# Editing a nanobody against a YafQ family toxin

The target is a bacterial type II toxin-antitoxin system YafQ family toxin.

Target sequence: MLNLNWSSKYKKDFKNCIKRNYDLSLIETVINTLRIPEPLPAKYYNHLLQGDYKGCQECHIAPDWLLIYQVFDNELYLIRTGTHSDLFE

Starting nanobody, numbered sequentially along the chain: QWQLVESGGGLVQAGGSLRLSCTASGFTVSSYIMGWYRQTAGNEREWVALITRYGFTVYADSVKGRFTISRDNAKNTVYLQMNSLKPEDTAVYYCTASESFSLTRGDQYWGQGTPVTVSS

Here is the predicted structure of the unmutated complex.
């Protein structure tokens, strides 16, 4: 299992997900899956990011709900979460 | 049968501290999203704090920096440490357990509540 860590901005993003009444079991399921160092199931649509998030990956928790993360040195680092607009606009 | 039992409420002066406890039976607290809500007379219940299955904690803006949620899996207990208390914190405090947590859904398990009064 990868060690889990998160950014201060992820903490703020997570609170926004709570305020939007998102189903938190969905993001916890994705995180639990990502902590296993194996290829992510295709239904999560993970891919590498460019630009401001170079070196990070993105996956889809649900329609218009994204998770930006890094896997490095046995660590899963949670960077950002939210809508496409929250993260890229 | 499943139970959540809150304790530790009471009367405290403004600026004081209080620690609430919530002991679960019939299920394991680490298997659920655990939380605290509070309710003043004539108002809807207000979310205060949660702790996820993996120990991630989140707080309402009104209590951030003053309250701390924690979990002791060996005692099957969740705590709410309340510091720098204000008269506005006067409420009945409820412990909750939820699989999917939602501010607006009423599908959580609830305790009976523990009253907290903060005098000026």
């Amino acid at each position: 299992m990868l060690n889990l860590n998160w950014s201060s901005k992820y903490k703020k993003d997570f609170k926004n997900c709570i305020k939007r009444n998102y189903d938190l079991s969905l993001i916890e399921t994705v995180i639990n899956t990502l902590r296993i160092p194996e290829p992510l199931p295709a239904k999560y649509y993970n891919h590498l990011l460019q630009g401001d998030y170079k070196g990070c990956q993105e996956c889809h928790i649900a329609p218009d709900w994204l998770l930006i993360y890094q896997v490095f040195d046995n660590e899963l680092y949670l960077i950002r979460t939210g809508t496409h607009s929250d993260l890229f606009e | 049968q499943w139970q959540l039992v809150e304790s530790g409420g009471g009367l405290v002066q403004a600026g004081g501290s209080l620690r609430l406890s919530c002991t679960a039976s019939g299920f394991t607290v680490s298997s659920y999203i655990m939380g605290w809500y509070r309710q003043t007379a004539g108002n809807e219940r207000e979310w205060v704090a949660l702790i996820t299955r993996y120990g991630f904690t989140v707080y309402a803006d009104s209590v951030k920096g003053r309250f701390t949620i924690s979990r002791d899996n060996a005692k099957n207990t969740v705590y709410l440490q309340m510091n720098s208390l204000k008269p506005e914190d006067t409420a009945v405090y409820y412990c909750t357990a939820s699989e999917s947590f939602s501010l607006t859904r009423g599908d959580q398990y609830w305790g009976q509540g523990t009253p907290v009064t903060v005098s000026s």

All structures and binding outcomes described here are computed predictions, not measurements.

Variant 1. What happens with asparagine in place of Arg53, a binder CDR2 residue that meets target Glu28 through a salt bridge, a backbone hydrogen bond and packing? Result: The variant ranks worse, and the starting design remains the parent sequence. No reliable binding arrangement emerges, possibly because short, neutral asparagine cannot pair with the glutamate as arginine does.

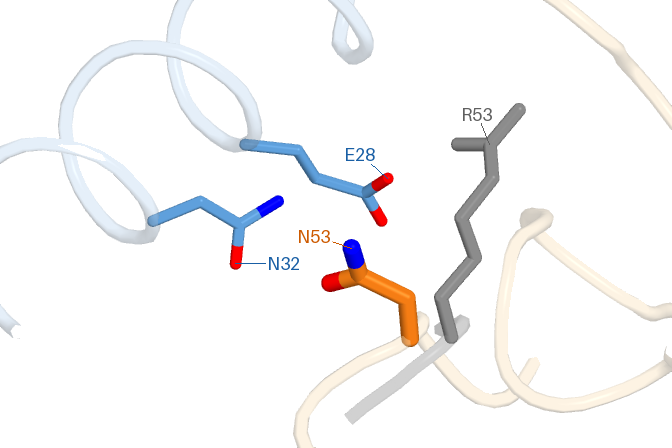
Asparagine in place of Arg53, with the old side chain gray, the new one orange, and target Glu28 and Asn32 blue. Dashes in these pictures mark polar contacts in a single prediction; a bond that most other predictions lack is treated as absent in the text.

Variant 2. Binder Leu50, in CDR2, rests against target Ile18. How does tyrosine in place of Leu50 fare? Result: It is predicted to be very damaging and is dropped. The binder's placement becomes uncertain, and the ring is probably too bulky for the space beside the target helix.

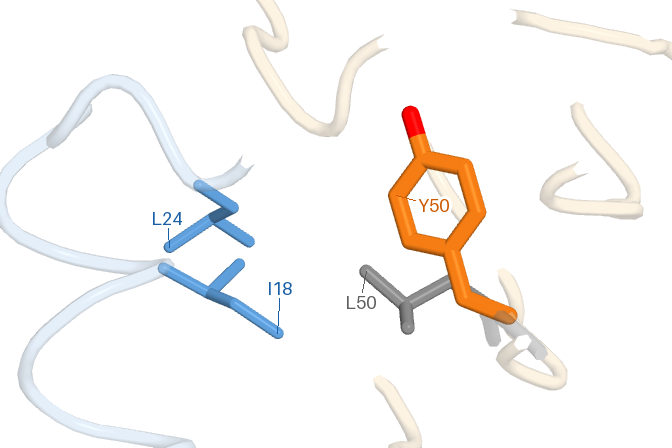
Tyrosine in place of Leu50, with target Ile18 and Leu24.

Variant 3. In the binder's CDR3, Ser100 grazes target Asp23, Leu24 and Ser25, while Phe101 lies against Ile18 and Leu24. What follows from methionine in place of Ser100 and isoleucine in place of Phe101? Result: The pair ranks far worse and is discarded, with no dependable model of the complex. Losing the ring may loosen hydrophobic packing, but either edit could be responsible.

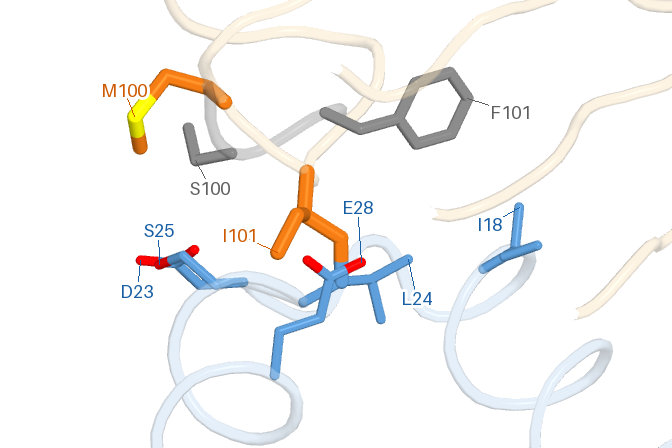
Methionine in place of Ser100 and isoleucine in place of Phe101, with target Ile18, Asp23, Leu24, Ser25 and Glu28.

Variant 4. Binder Val58 (CDR2) touches target Phe14, Lys15 and Ile18. Binder Leu103 (CDR3) touches target Ile18 and Lys19 and has a backbone hydrogen bond to Asn21. What about phenylalanine in place of Val58 with threonine in place of Leu103? Result: These edits are expected to hurt greatly and are not kept. The new contacts are unclear; crowding at 58 and lost hydrophobic surface at 103 are both plausible causes.

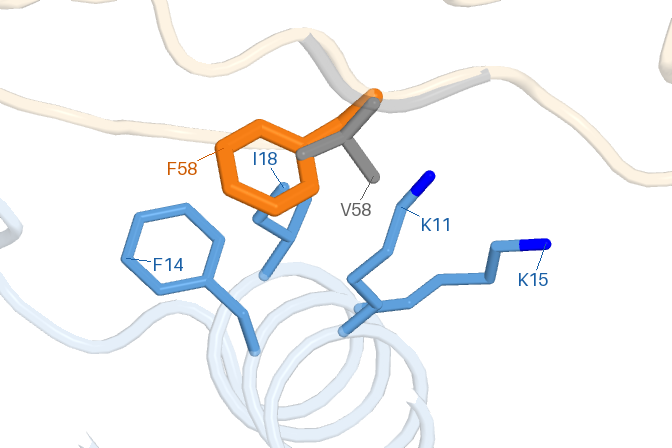
Phenylalanine in place of Val58, overlaid on the earlier design's pose, with target Lys11, Phe14, Lys15 and Ile18.

Variant 5. Binder Ser102, in CDR3, hydrogen-bonds to Asn21 in a target loop. What does arginine in place of Ser102 do? Result: The variant ranks better and becomes the parent sequence. Arginine bonds to the backbone of target Asn21 and lies against Asp23, whose negative charge may suit it. Binder Thr52 also gains a hydrogen bond to target Glu28, and the backbones of binder Phe101 and target Leu24 now bond.

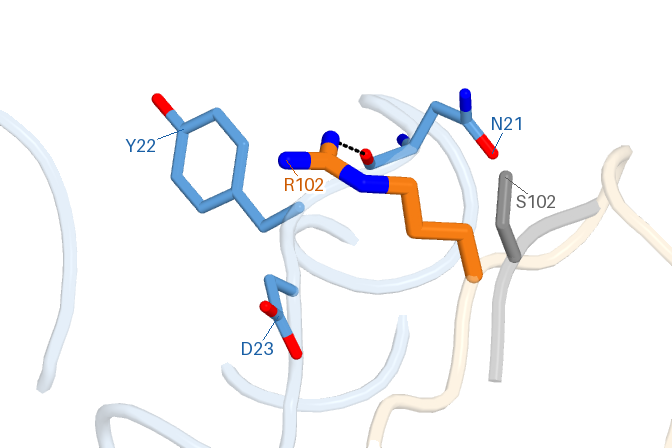
Arginine in place of Ser102, with target Asn21, Tyr22 and Asp23.

Variant 6. In CDR2, binder Phe56 contacts target Trp6, Tyr10, Lys11 and Phe14, and binder Val58 contacts target Phe14, Lys15 and Ile18. How do leucine in place of Phe56 and alanine in place of Val58 compare? Result: Together they are predicted to stabilize the complex, and both carry forward. Leucine keeps the aromatic neighbors, alanine touches only Phe14, and binder Thr52 loses its bond to target Glu28. These thinner contacts do not explain the gain, though smaller side chains may fit the helix more easily.

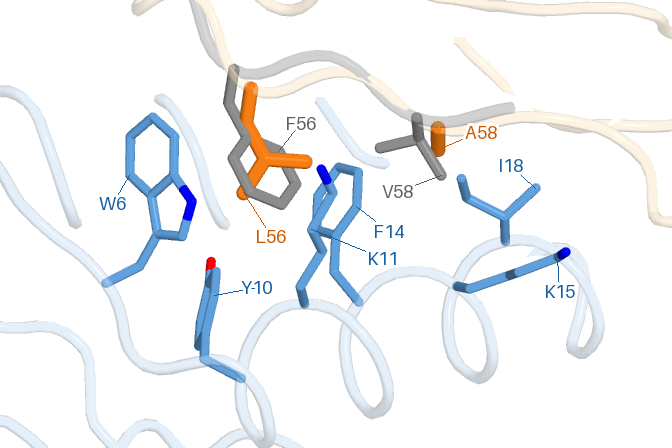
Leucine in place of Phe56 and alanine in place of Val58, with target Trp6, Tyr10, Lys11, Phe14, Lys15 and Ile18.

Variant 7. Binder Leu56 sits among target Trp6, Tyr10 and Phe14, and binder Phe101 meets target Leu24 through packing and a bond between backbones. What comes of isoleucine in place of Leu56 with tyrosine in place of Phe101? Result: The variant is predicted to bind much more weakly, so the parent sequence stands. No trustworthy arrangement is found. Isoleucine's branching near the backbone or tyrosine's hydroxyl may fit poorly, but their effects cannot be separated.

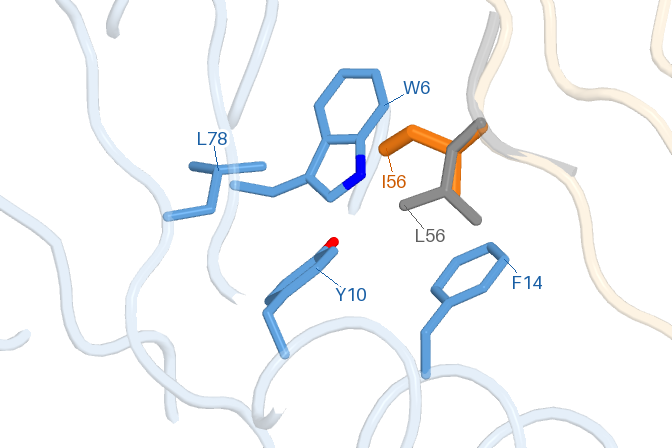
Isoleucine in place of Leu56, with target Trp6, Tyr10, Phe14 and Leu78.

Variant 8. Binder Arg53 forms a salt bridge with target Glu28, while binder Arg102 bonds to target Asn21 and touches both it and Asp23. What is the effect of lysine in place of Arg53 and tyrosine in place of Arg102? Result: This combination ranks far worse and is set aside. Its geometry is uncertain, but each edit removes an arginine beside an acidic target residue, which may matter.

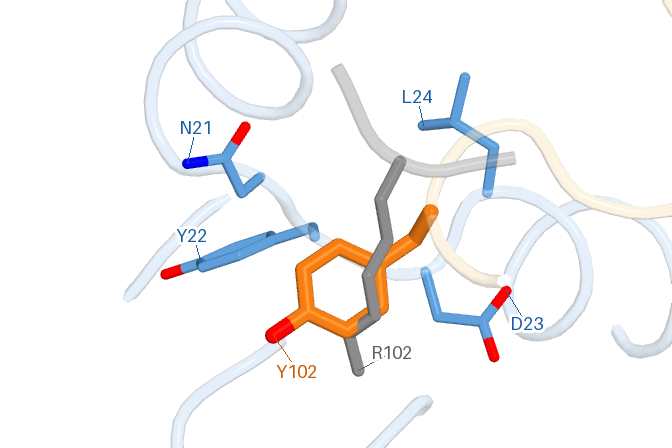
Tyrosine in place of Arg102, with target Asn21, Tyr22, Asp23 and Leu24.

Variant 9. What happens with lysine in place of Phe101, the binder residue that leans on target Leu24 and bonds to its backbone? Result: The edit is predicted to destabilize the complex greatly and is dropped. The binder cannot be placed reliably; a charged, flexible chain is probably a poor partner for the hydrophobic leucine.

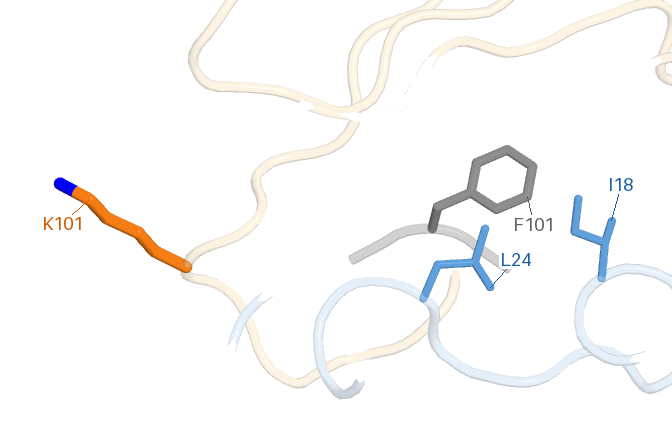
Lysine in place of Phe101, overlaid on the earlier design's pose, with target Ile18 and Leu24.

Variant 10. Binder Tyr59, in CDR2, makes a backbone hydrogen bond to target Lys15. How does isoleucine in place of Tyr59 fare? Result: It is predicted to be advantageous and joins the parent sequence. The backbone bond persists. Elsewhere, binder Leu56 now touches target Lys11, binder Thr57 and Ser100 gain hydrogen bonds to target Lys11 and Ser25 respectively, and binder Arg102 stops packing against target Asn21. The benefit therefore seems indirect, perhaps a shift in how the binder sits.

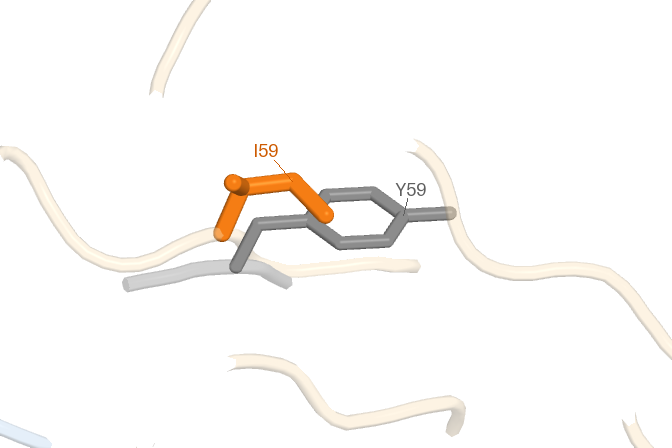
Isoleucine in place of Tyr59, with no target residue near enough to draw.

Variant 11. What follows from tryptophan in place of Leu50, where the binder meets target Ile18? Result: Much weaker binding is predicted, and leucine stays. No clear arrangement emerges. Together with the tyrosine variant, this suggests that position 50 lacks room for a large ring.

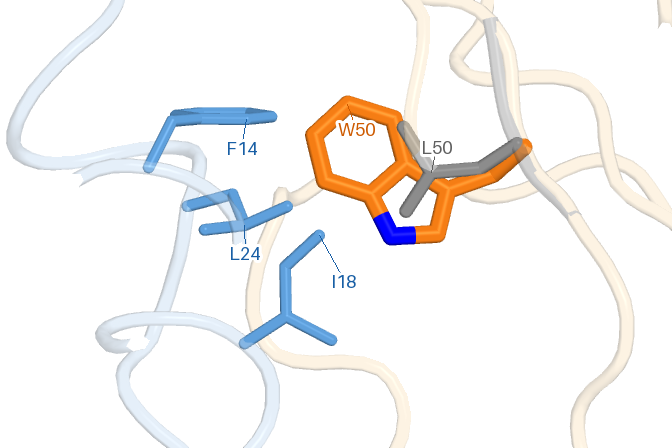
Tryptophan in place of Leu50, overlaid on the earlier design's pose, with target Phe14, Ile18 and Leu24.

Variant 12. Binder Ser100 now hydrogen-bonds to target Asp23 and Ser25, and binder Phe101 still engages target Leu24. What about tyrosine in place of Ser100 with valine in place of Phe101? Result: The pair ranks far worse and is not retained. Its contacts cannot be read with confidence. Tyrosine may disrupt serine's bonds, valine may cover too little of Leu24, or both.

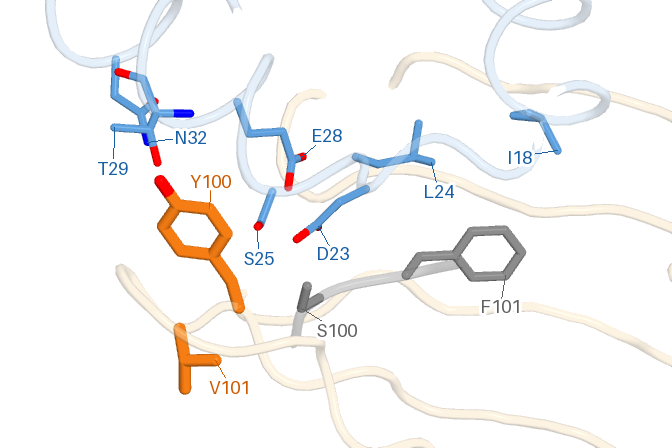
Tyrosine in place of Ser100 and valine in place of Phe101, overlaid on the earlier design's pose, with target Ile18, Asp23, Leu24, Ser25, Glu28, Thr29 and Asn32.

Variant 13. What does threonine in place of Phe101 do where the binder packs and bonds with target Leu24? Result: It is expected to hurt severely, and the parent sequence is unchanged. Threonine makes no consistent target contact, and hydrogen bonds from binder Thr57, Ser100 and Arg102 to target Lys11, Ser25 and Asn21, respectively, disappear. The ring appears to help seat the wider interface.

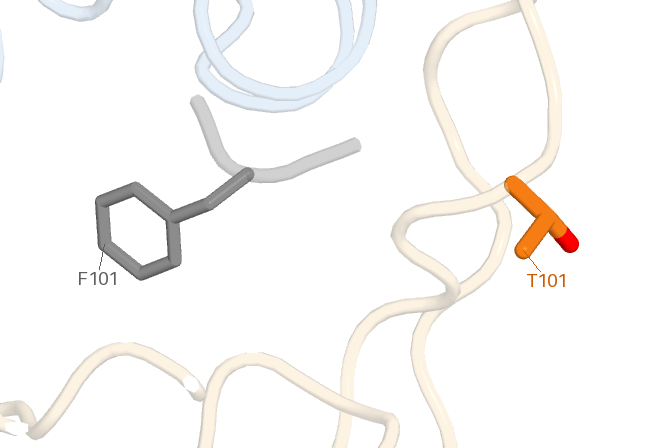
Threonine in place of Phe101, with the old binder overlaid on the new pose and no target residue near enough to draw.

Variant 14. Binder Thr52 (CDR2) touches target Phe14, and binder Thr104 (CDR3) makes backbone and side-chain hydrogen bonds to target Asn21. How do valine in place of Thr52 and isoleucine in place of Thr104 compare? Result: The variant is predicted to bind more tightly and becomes the parent sequence. Valine still touches Phe14, isoleucine keeps the backbone bond and rests against Asn21, and binder Leu56 loses contact with target Lys11. A methyl may suit the Phe14 ring better than a hydroxyl, though neither edit is tested alone.

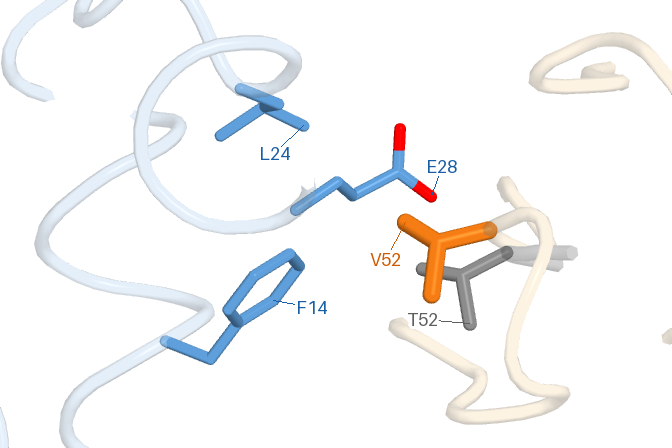
Valine in place of Thr52, with target Phe14, Leu24 and Glu28.

Variant 15. Binder Val52 lies against target Phe14. What comes of tryptophan in place of Val52? Result: The variant ranks far worse, so valine remains. The complex cannot be modelled with confidence, probably because the indole overfills a space that accepts threonine or valine.

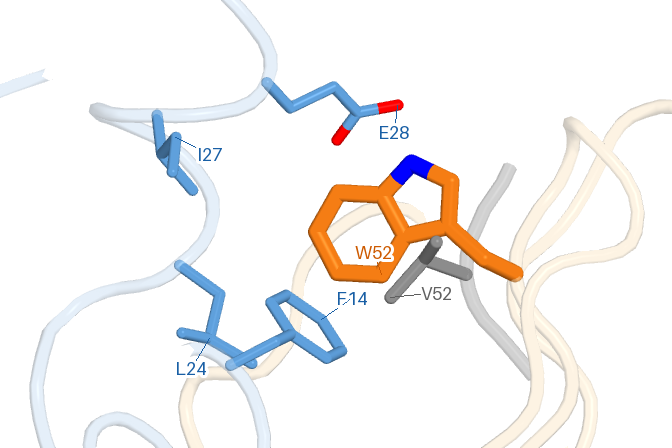
Tryptophan in place of Val52, with target Phe14, Leu24, Ile27 and Glu28.

Variant 16. Binder Arg53 still has its salt bridge, backbone bond and packing with target Glu28. What does lysine in place of Arg53 do alone? Result: It is predicted to be damaging and is not kept. Lysine makes the same kinds of contact, so these do not explain the drop. Arginine's broad guanidinium group may pair with the carboxylate more favorably.

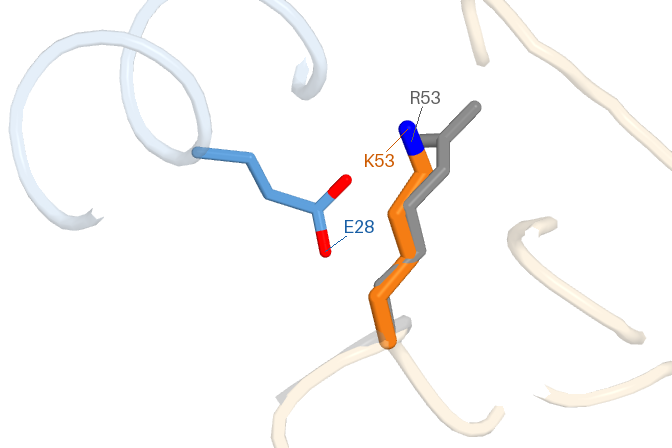
Lysine in place of Arg53, with target Glu28.

Variant 17. Binder Ile104 rests against target Asn21 and makes a backbone hydrogen bond to it. How does valine in place of Ile104 fare? Result: The edit is predicted to be tolerated, ranking about the same, and the parent sequence keeps isoleucine. Valine preserves the bond but loses the packing, which suggests that this packing adds little.

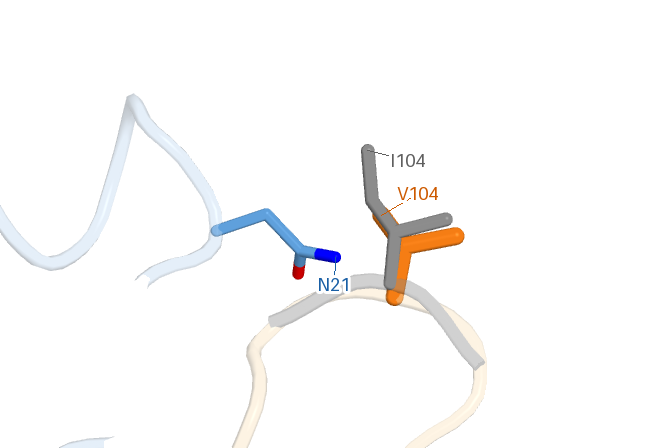
Valine in place of Ile104, with target Asn21.

Variant 18. Binder Phe101 and Ile104 meet target Leu24 and Asn21, respectively, through packing and backbone bonds. What happens with tryptophan in place of Phe101 and asparagine in place of Ile104? Result: The variant ranks worse and is dropped. Tryptophan touches Leu24 without the backbone bond, asparagine finds no lasting contact, and binder Arg102 loses its bond to target Asn21. Either edit may shift CDR3 out of line with the target loop.

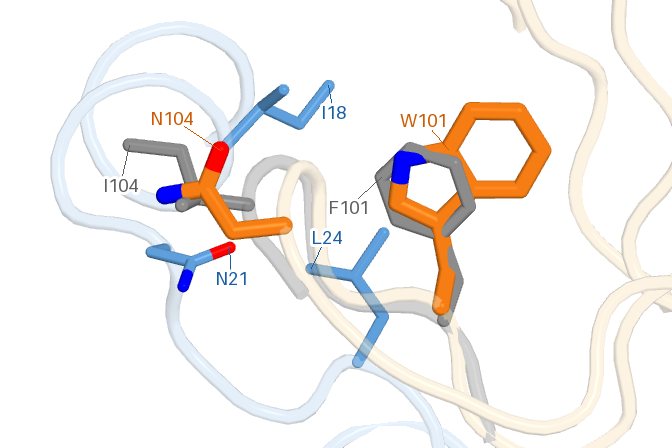
Tryptophan in place of Phe101 and asparagine in place of Ile104, with target Ile18, Asn21 and Leu24.

The best design overall is variant 14, which carries the new residues Val52, Leu56, Ala58, Ile59, Arg102 and Ile104. It ranks far better than the start, and its interface is predicted with confidence.

Final sequence: QWQLVESGGGLVQAGGSLRLSCTASGFTVSSYIMGWYRQTAGNEREWVALIVRYGLTAIADSVKGRFTISRDNAKNTVYLQMNSLKPEDTAVYYCTASESFRLIRGDQYWGQGTPVTVSS

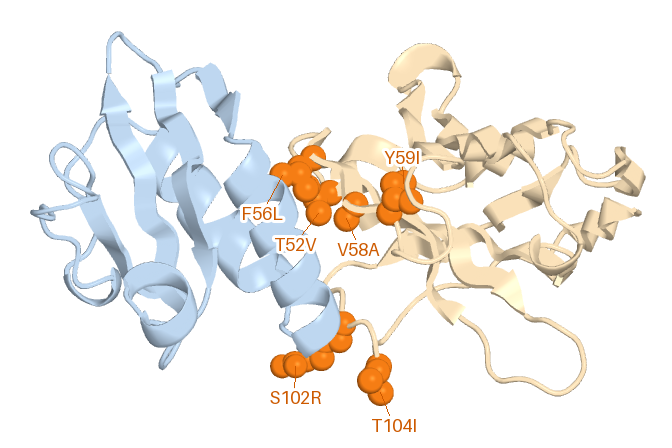
The whole final complex, with the target pale blue, the binder pale orange and side chains that differ from the start as orange spheres.

Against this target, the predictions favor an interface carried mainly by CDR2 and CDR3. In CDR2 they favor modest aliphatic side chains: leucine at 50 against target Ile18, valine at 52 against Phe14, and leucine at 56 among Trp6, Tyr10 and Phe14, accompanied by alanine at 58 and isoleucine at 59. Arginine is preferred at 53, opposite target Glu28. Binder Trp47 and Tyr54 add packing, and binder Asp61 forms salt bridges with target Lys15 and Lys19, though no variant tests these positions.

In CDR3, the predictions favor phenylalanine at 101 against target Leu24 and arginine at 102 beside target Asn21 and Asp23. Binder Ser100 supplies hydrogen bonds and Leu103 hydrophobic packing, although neither is edited alone, and either isoleucine or valine serves at 104. The predictions argue against large rings at 50 or 52, lysine or asparagine at 53, and lysine or threonine at 101, a position where every variant lacking phenylalanine ranks worse.